Interviewer: The target is a Single Cache domain-containing protein from Pseudomonadota: MKMIATAAALCLGLAATAAHANEPTAKDAIAMAERGATVIKTKGKAEMMRLINAKDPSFVQGSLYVDLRDVKTGIVLAHPYNPSIVGKDLTDVPDANGKKYRREIIELAAAKGKGWVDYQYKNPTTGKIEPKTTYILLVDDVVLEAGIYKK

The starting minibinder is: SMDPLDEYYDLMYQAMRALRRARLIRAGESSPEIPPGETIKDIKKELKRLLKQAKKTLKKLKKAGKDDDDPLVKMYQSLIKYAKDALKEIS

Predicted starting complex, target first:
Amino acid sequence: MKMIATAAALCLGLAATAAHANEPTAKDAIAMAERGATVIKTKGKAEMMRLINAKDPSFVQGSLYVDLRDVKTGIVLAHPYNPSIVGKDLTDVPDANGKKYRREIIELAAAKGKGWVDYQYKNPTTGKIEPKTTYILLVDDVVLEAGIYKK
Amino acid sequence: SMDPLDEYYDLMYQAMRALRRARLIRAGESSPEIPPGETIKDIKKELKRLLKQAKKTLKKLKKAGKDDDDPLVKMYQSLIKYAKDALKEIS
């Protein structure tokens, strides 16, 4: 980028922007889920699953990623980092703090079609279980889930 | 070997399904998820195997310096409790 050509005028802004540019935001999670909705509507659920499983950069960007859940069963259909949970009914398994967040996800999706759910989950960039807030978006019979890790 | 979080979900899933099969057998219900000839004794053996593996991994986590405040330790403690409670229910 000749982008550095504006570096003198933006030195402080570039430093602050660089510090925030690598950290995903709630708007990034919504945008990623909405891209997934377009894929499902135009190319189908199977294509969305393929892209997730392949870690396509449109849907997997470090700690910001999409997984896909069946709204009726709560079963994960595709996950880029935890494929071993795919197809398993874990709906009533609590997180580390006792929260049955999977049941909350499917209830929220069925009632309102979208929203935010908070829970504890492994951050793939740190390897640690951390607080996560996840945007959920119902499309047909599946829920797109894109979350951000707090802190 | 399996990542401890992936193992947790696998063991929890197996424990939940084992308890479901035991409940169906005791209710006198048939189900395609019950292998032909499976007994409550077979399910107890499966739950004991799952419990043993969960305890082994919990021990490894604690040897690696994880304490009771660690989220994964809490999850394995919950799995161990679940398996113990299931064994108690079907005994």

Designer: All structures and binding effects described here are computed predictions, not laboratory measurements.

Interviewer: Could glutamate in place of Asp10, with lysine in place of Arg49, give the binder a tighter hold?

Designer: No, the predicted hold stays similar. Glutamate is one carbon longer but keeps the negative charge, and with it the salt bridge from the binder's first helix to target Lys88. Position 49, in the second helix, makes no lasting contact either way. The starting design stays.

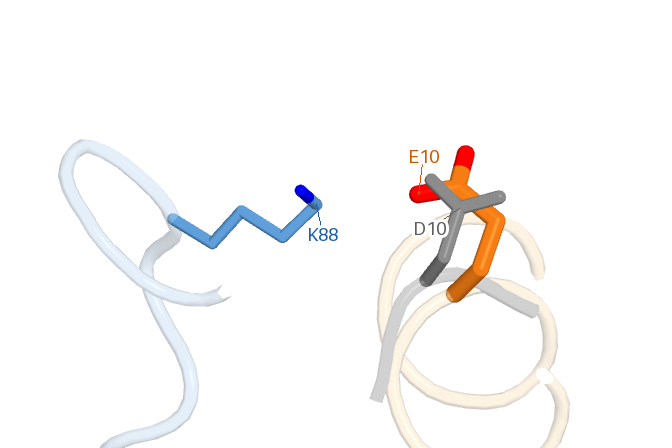
Glutamate in place of Asp10 near target Lys88, with the old side chain gray, the new one orange and the target blue. These views use one predicted model apiece and draw its polar contacts as dashes; some don't hold up in repeat predictions, and the text doesn't count them.

Interviewer: Would leucine in place of Tyr8, with isoleucine in place of Lys74, be expected to raise or lower binding?

Designer: Neither; predicted binding is about unchanged. Leucine gives up the tyrosine's contact with target Val93. In the third helix, isoleucine rests against target Ala96, which lysine only grazes. Binder Tyr9 also picks up target Val93, and binder Met75 meets target Asp95. The gains and the loss may cancel, and neither mutation is kept.

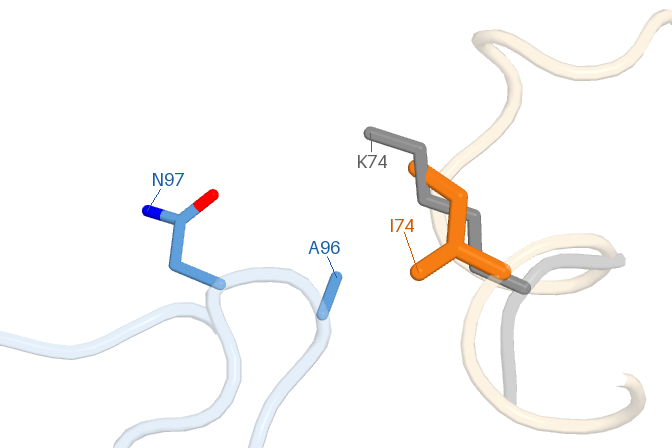
Isoleucine in place of Lys74, with target Ala96 and Asn97.

Interviewer: What happens to binding with arginine in place of Met16 and serine in place of Pro32?

Designer: It is predicted to go up, making this the best design so far. Methionine, in the first helix, lies against target Val93. Arginine keeps that contact, leans on target Asp92 and hydrogen bonds to its backbone, which methionine's side chain cannot do. Loop position 32 has no stable contact before or after, so arginine is the likelier contributor, though the two mutations are not separated.

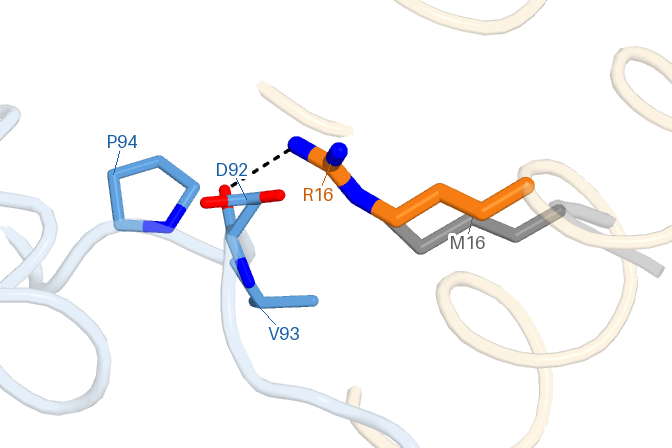
Arginine in place of Met16, with target Asp92, Val93 and Pro94.

Interviewer: Quick check on lysine in place of Pro71 and valine in place of Leu72: gain, loss, or wash?

Designer: A predicted loss. Both original residues, in the third helix, sit against target Ile129. Lysine keeps that contact, reaches target Ala96, and hydrogen bonds to target Gln120 and the Ile129 backbone. But the shorter valine hardly reaches Ile129, and binder Tyr9 loses its hydrogen bond to target Arg102. The new bonds may not repay those losses. Both mutations are dropped.

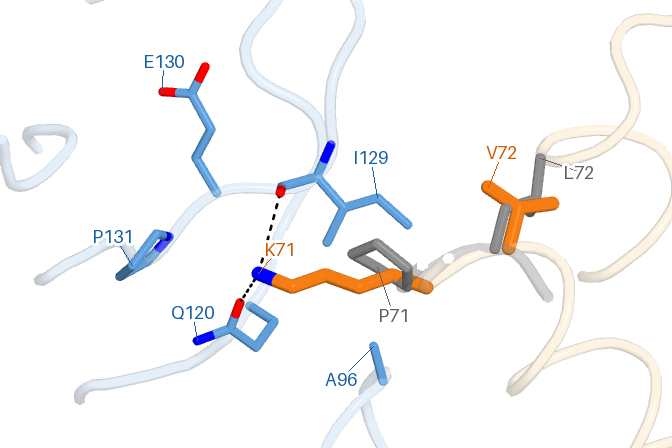
Lysine in place of Pro71 and valine in place of Leu72, with target Ala96, Gln120 and Ile129.

Interviewer: Could tryptophan in place of Met12, with glutamate in place of Pro36, tighten the hold?

Designer: Yes, the modelled hold is tighter, and both carry forward. Methionine touches only target Val93, whereas the broad indole ring also covers Pro94, plausibly a better match for this nonpolar patch. Loop position 36 has no settled contact. Elsewhere, binder Tyr8 hydrogen bonds to the backbone of target Pro94, and binder Arg16 gains a salt bridge and a backbone hydrogen bond with target Asp89. In exchange, binder Tyr9 loses its bond to target Arg102, and binder Tyr13 leaves target Asp89 and Leu90.

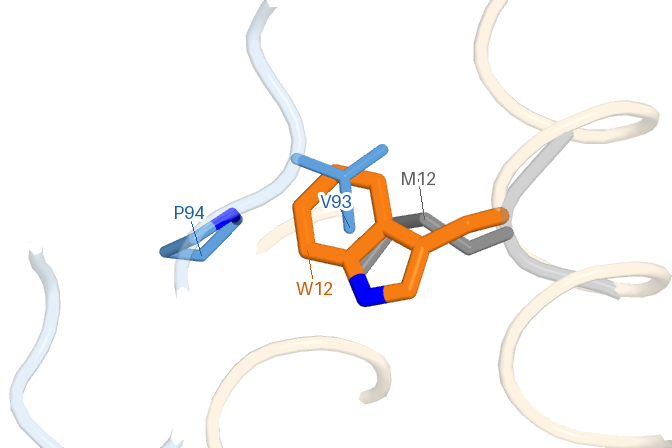
Tryptophan in place of Met12, with target Val93 and Pro94.

Interviewer: Relative to the best design so far, would methionine in place of Trp12 and histidine in place of Tyr13 raise or lower binding?

Designer: Lower it, the predictions say, so neither stays. Histidine keeps the tyrosine's contact with target Lys88 and adds packing and a backbone hydrogen bond at target Asp89. Methionine, however, uncovers target Pro94. The binder's Tyr8, Lys74 and Met75 also lose their links to the target's Pro94, Asn97 and Ile129, respectively. Removing the large ring may be the cost, but histidine could share the blame.

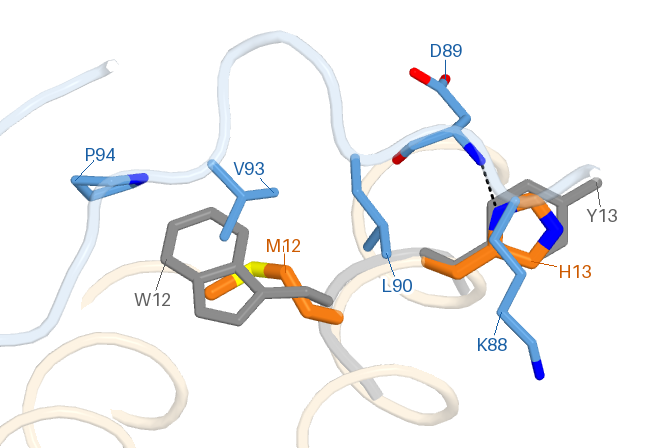
Histidine in place of Tyr13 and methionine in place of Trp12, with target Lys88, Asp89, Val93 and Pro94.

Interviewer: What happens with histidine in place of Arg16 and valine in place of Pro71?

Designer: Predicted binding falls sharply, and the pair is discarded. The originals supply a salt bridge to target Asp89 and packing against target Ile129. The mutant cannot be placed reliably on the target, so there are no new contacts to explain the fall.

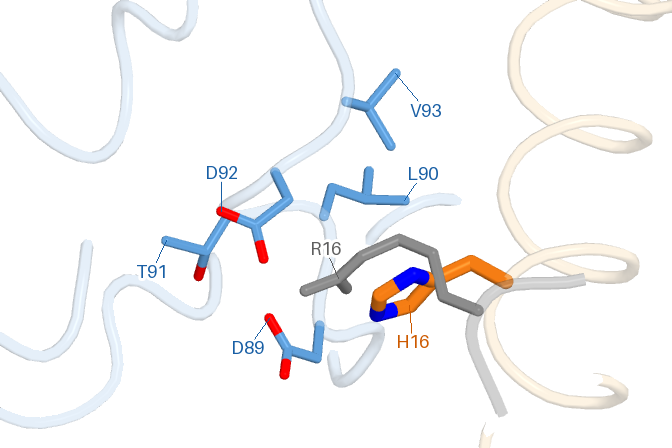
Histidine in place of Arg16, with target Asp89, Asp92 and Val93.

Interviewer: Methionine in place of Trp12 and tyrosine in place of Arg16: gain, loss, or wash?

Designer: A large predicted loss, so neither is kept. Methionine again gives up target Pro94, and the same links from binder Tyr8, Lys74 and Met75 disappear. Tyrosine loses arginine's bonds to target Asp89 and only brushes Asp92, although binder Tyr13 regains contact with Asp89. This fares worse than the previous design with methionine in place of Trp12, suggesting that a bulky ring at 16 suits this acidic loop poorly.

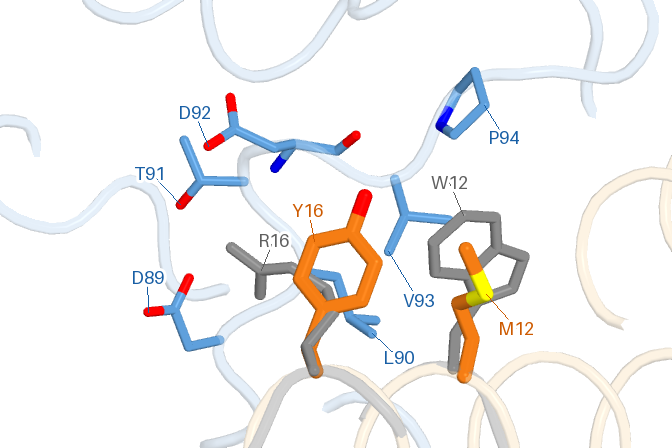
Tyrosine in place of Arg16 and methionine in place of Trp12, with target Asp89, Asp92, Val93 and Pro94.

Interviewer: Could histidine in place of Asp10 and glutamine in place of Lys74 give a tighter hold?

Designer: No, the predicted hold is far looser, and both are dropped. Histidine lacks the negative charge to pair with target Lys88 and scarcely meets it. Glutamine loses lysine's hydrogen bond to target Asn97, and binder Met75 slips off target Ile129. Since the design with isoleucine at 74 holds its ground, the missing salt bridge is the stronger suspect.

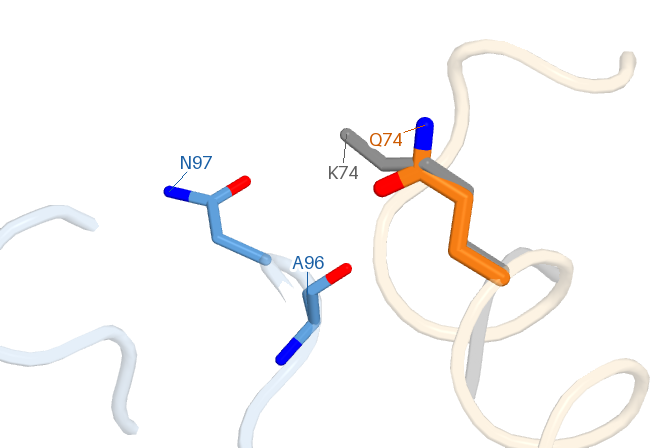
Glutamine in place of Lys74, with target Ala96 and Asn97.

Interviewer: Would valine in place of Tyr9 and phenylalanine in place of Met75 raise or lower binding?

Designer: They are expected to lower it greatly, so the originals stay. Tyrosine lies against target Ile85 and Leu90, and methionine against target Ala96 and Ile129. Small valine might leave a gap, and rigid phenylalanine might crowd its site, but no dependable bound arrangement emerges to support either idea.

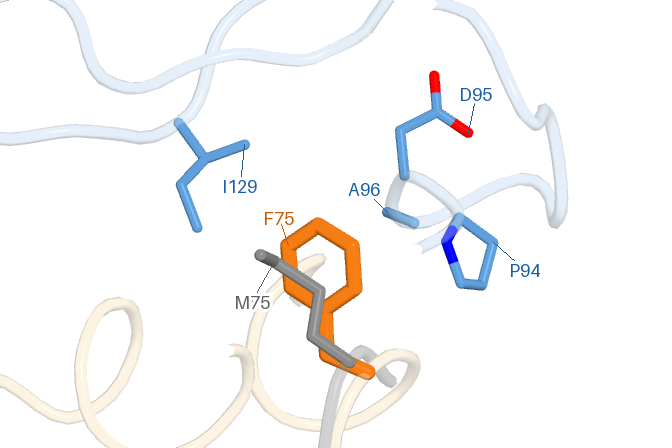
Phenylalanine in place of Met75, with target Asp95, Ala96 and Ile129.

Interviewer: What happens with leucine in place of Tyr8 and leucine in place of Ala83?

Designer: Predicted binding goes up, and both join the best design so far. Neither leucine makes a lasting target contact, so the tyrosine's packing on target Val93 and bond to the Pro94 backbone vanish. Binder Tyr9 takes up Val93, binder Met75 trades target Ile129 for Asp95, and binder Lys74 loses its bond to target Asn97. These contacts don't clearly explain the gain. Leucine at 83, in the third helix, might steady the binder's own fold, but that is conjecture.

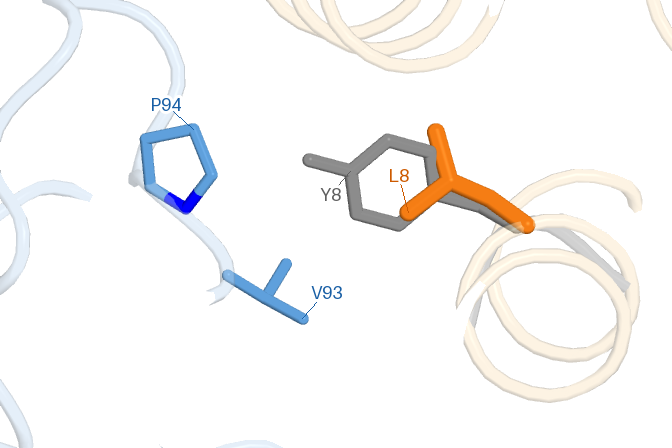
Leucine in place of Tyr8, with target Val93 and Pro94.

Interviewer: Aspartate in place of Pro71 and tyrosine in place of Leu72: gain, loss, or wash?

Designer: A computed loss, and neither is kept. Both positions still touch target Ile129, and aspartate adds target Ala96, so the contacts offer no clear cause. Perhaps a charge beside these nonpolar residues is costly, which would also fit the design with lysine at 71.

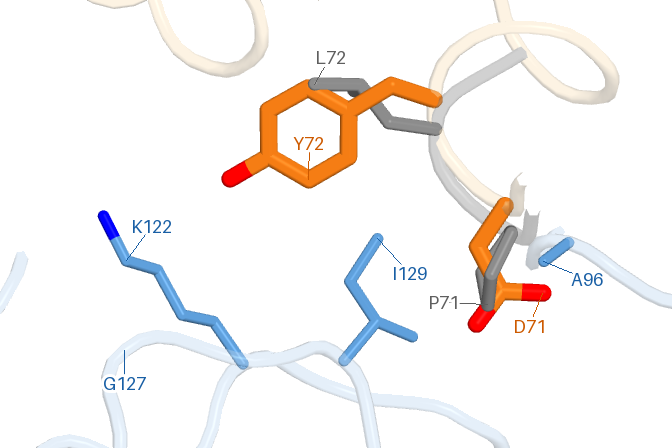
Aspartate in place of Pro71 and tyrosine in place of Leu72, with target Ala96, Lys122 and Ile129.

Interviewer: Could leucine in place of Asp3 and isoleucine in place of Leu5 tighten the hold?

Designer: No, the modelled hold stays similar. Loop position 3 only skims target Lys122 either way. In the first helix, leucine at 5 rests on that lysine, while isoleucine just grazes it and target Ile129. Binder Tyr9 also loses target Val93. This edge seems tolerant, and the best design so far stands.

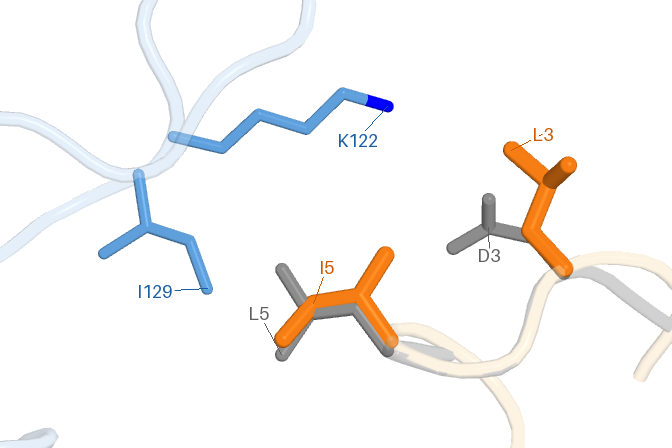
Isoleucine in place of Leu5 and leucine in place of Asp3, with target Lys122 and Ile129.

Interviewer: Would glutamate in place of Asp10 and tyrosine in place of Trp12 raise or lower binding?

Designer: Neither; binding is expected to stay about level, and they are not adopted. Glutamate preserves the salt bridge to target Lys88, and tyrosine covers target Val93 and Pro94 as tryptophan does. An acid and an aromatic ring seem to be what count here.

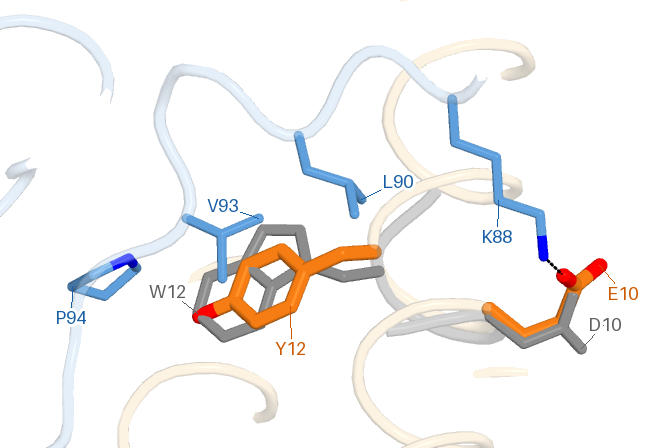
Tyrosine in place of Trp12 and glutamate in place of Asp10, with target Lys88, Val93 and Pro94.

Interviewer: What happens with tyrosine in place of Trp12 and serine in place of Arg16?

Designer: Predicted binding roughly stays put, so neither carries forward. Tyrosine again covers target Val93 and Pro94. Arginine by now forms salt bridges with target Asp89 and Asp92, plus a backbone hydrogen bond, while serine hardly reaches Asp89. The contacts don't explain why losing these costs so little. A small polar residue may simply leave the acids comfortably exposed to water.

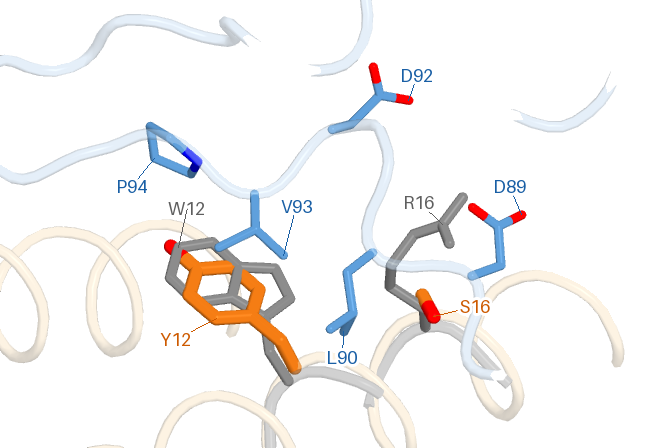
Tyrosine in place of Trp12 and serine in place of Arg16, with target Asp89, Asp92, Val93 and Pro94.

Interviewer: Methionine in place of both Trp12 and Arg16: gain, loss, or wash?

Designer: A predicted loss, so both are dropped. Position 12 keeps target Val93 but loses Pro94. Position 16 swaps its polar bonds for packing against target Asp92 and Val93, and binder Tyr13 gains target Leu90. Every design that restores methionine at 12 fares worse, which points to the ring, though a second mutation always accompanies it.

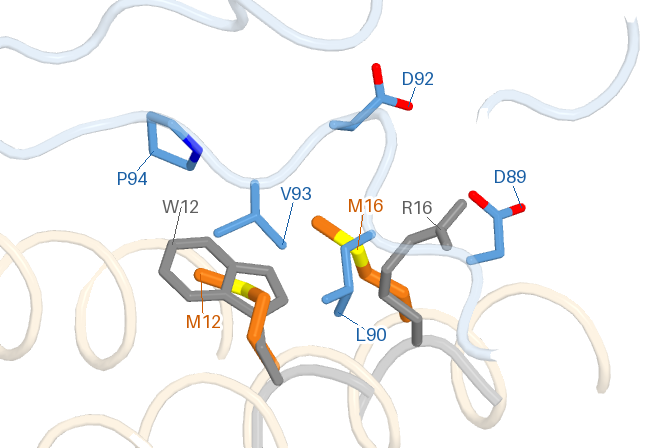
Methionine in place of Arg16 and Trp12, with target Asp89, Asp92, Val93 and Pro94.

Interviewer: Which design is best overall?

Designer: The one carrying Leu8, Trp12, Arg16, Ser32, Glu36 and Leu83. It is predicted to bind far better than the start, with a confidently modelled interface. Its sequence is: SMDPLDELYDLWYQARRALRRARLIRAGESSSEIPEGETIKDIKKELKRLLKQAKKTLKKLKKAGKDDDDPLVKMYQSLIKYLKDALKEIS

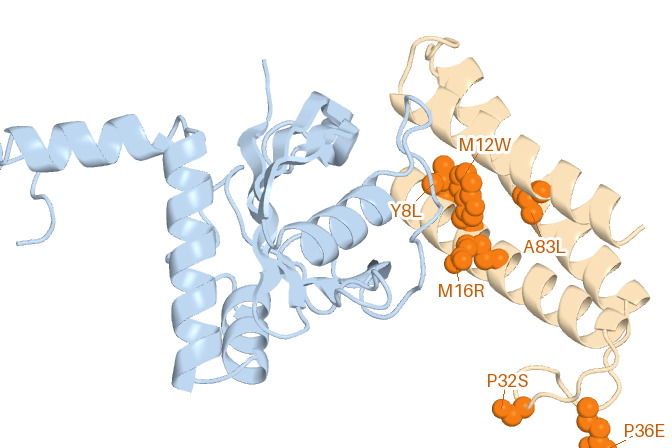
The final complex, with the target pale blue, the binder pale orange and side chains that differ from the start as orange spheres.

Interviewer: What does this target want from a binder?

Designer: The predictions favor a first helix with an acid at 10 for target Lys88, tryptophan or tyrosine at 12 over target Val93 and Pro94, and tyrosine at 9 against target Ile85, Leu90 and Val93. Arginine at 16 complements target Asp89 and Asp92, though serine appears tolerated. Binder Leu5, Asp6 and Tyr13 add contacts with target Lys122, Ser84 and Lys88, respectively.

In the third helix, they favor nonpolar residues: Pro71 and Leu72 against target Ile129, and Met75 against target Asp95 and Ala96. They lean against losing the acid at 10 or the ring at 12, placing a ring at 16 or a charge at 71, and combining valine at 9 with phenylalanine at 75. Each of those cautions is inferred from paired mutations.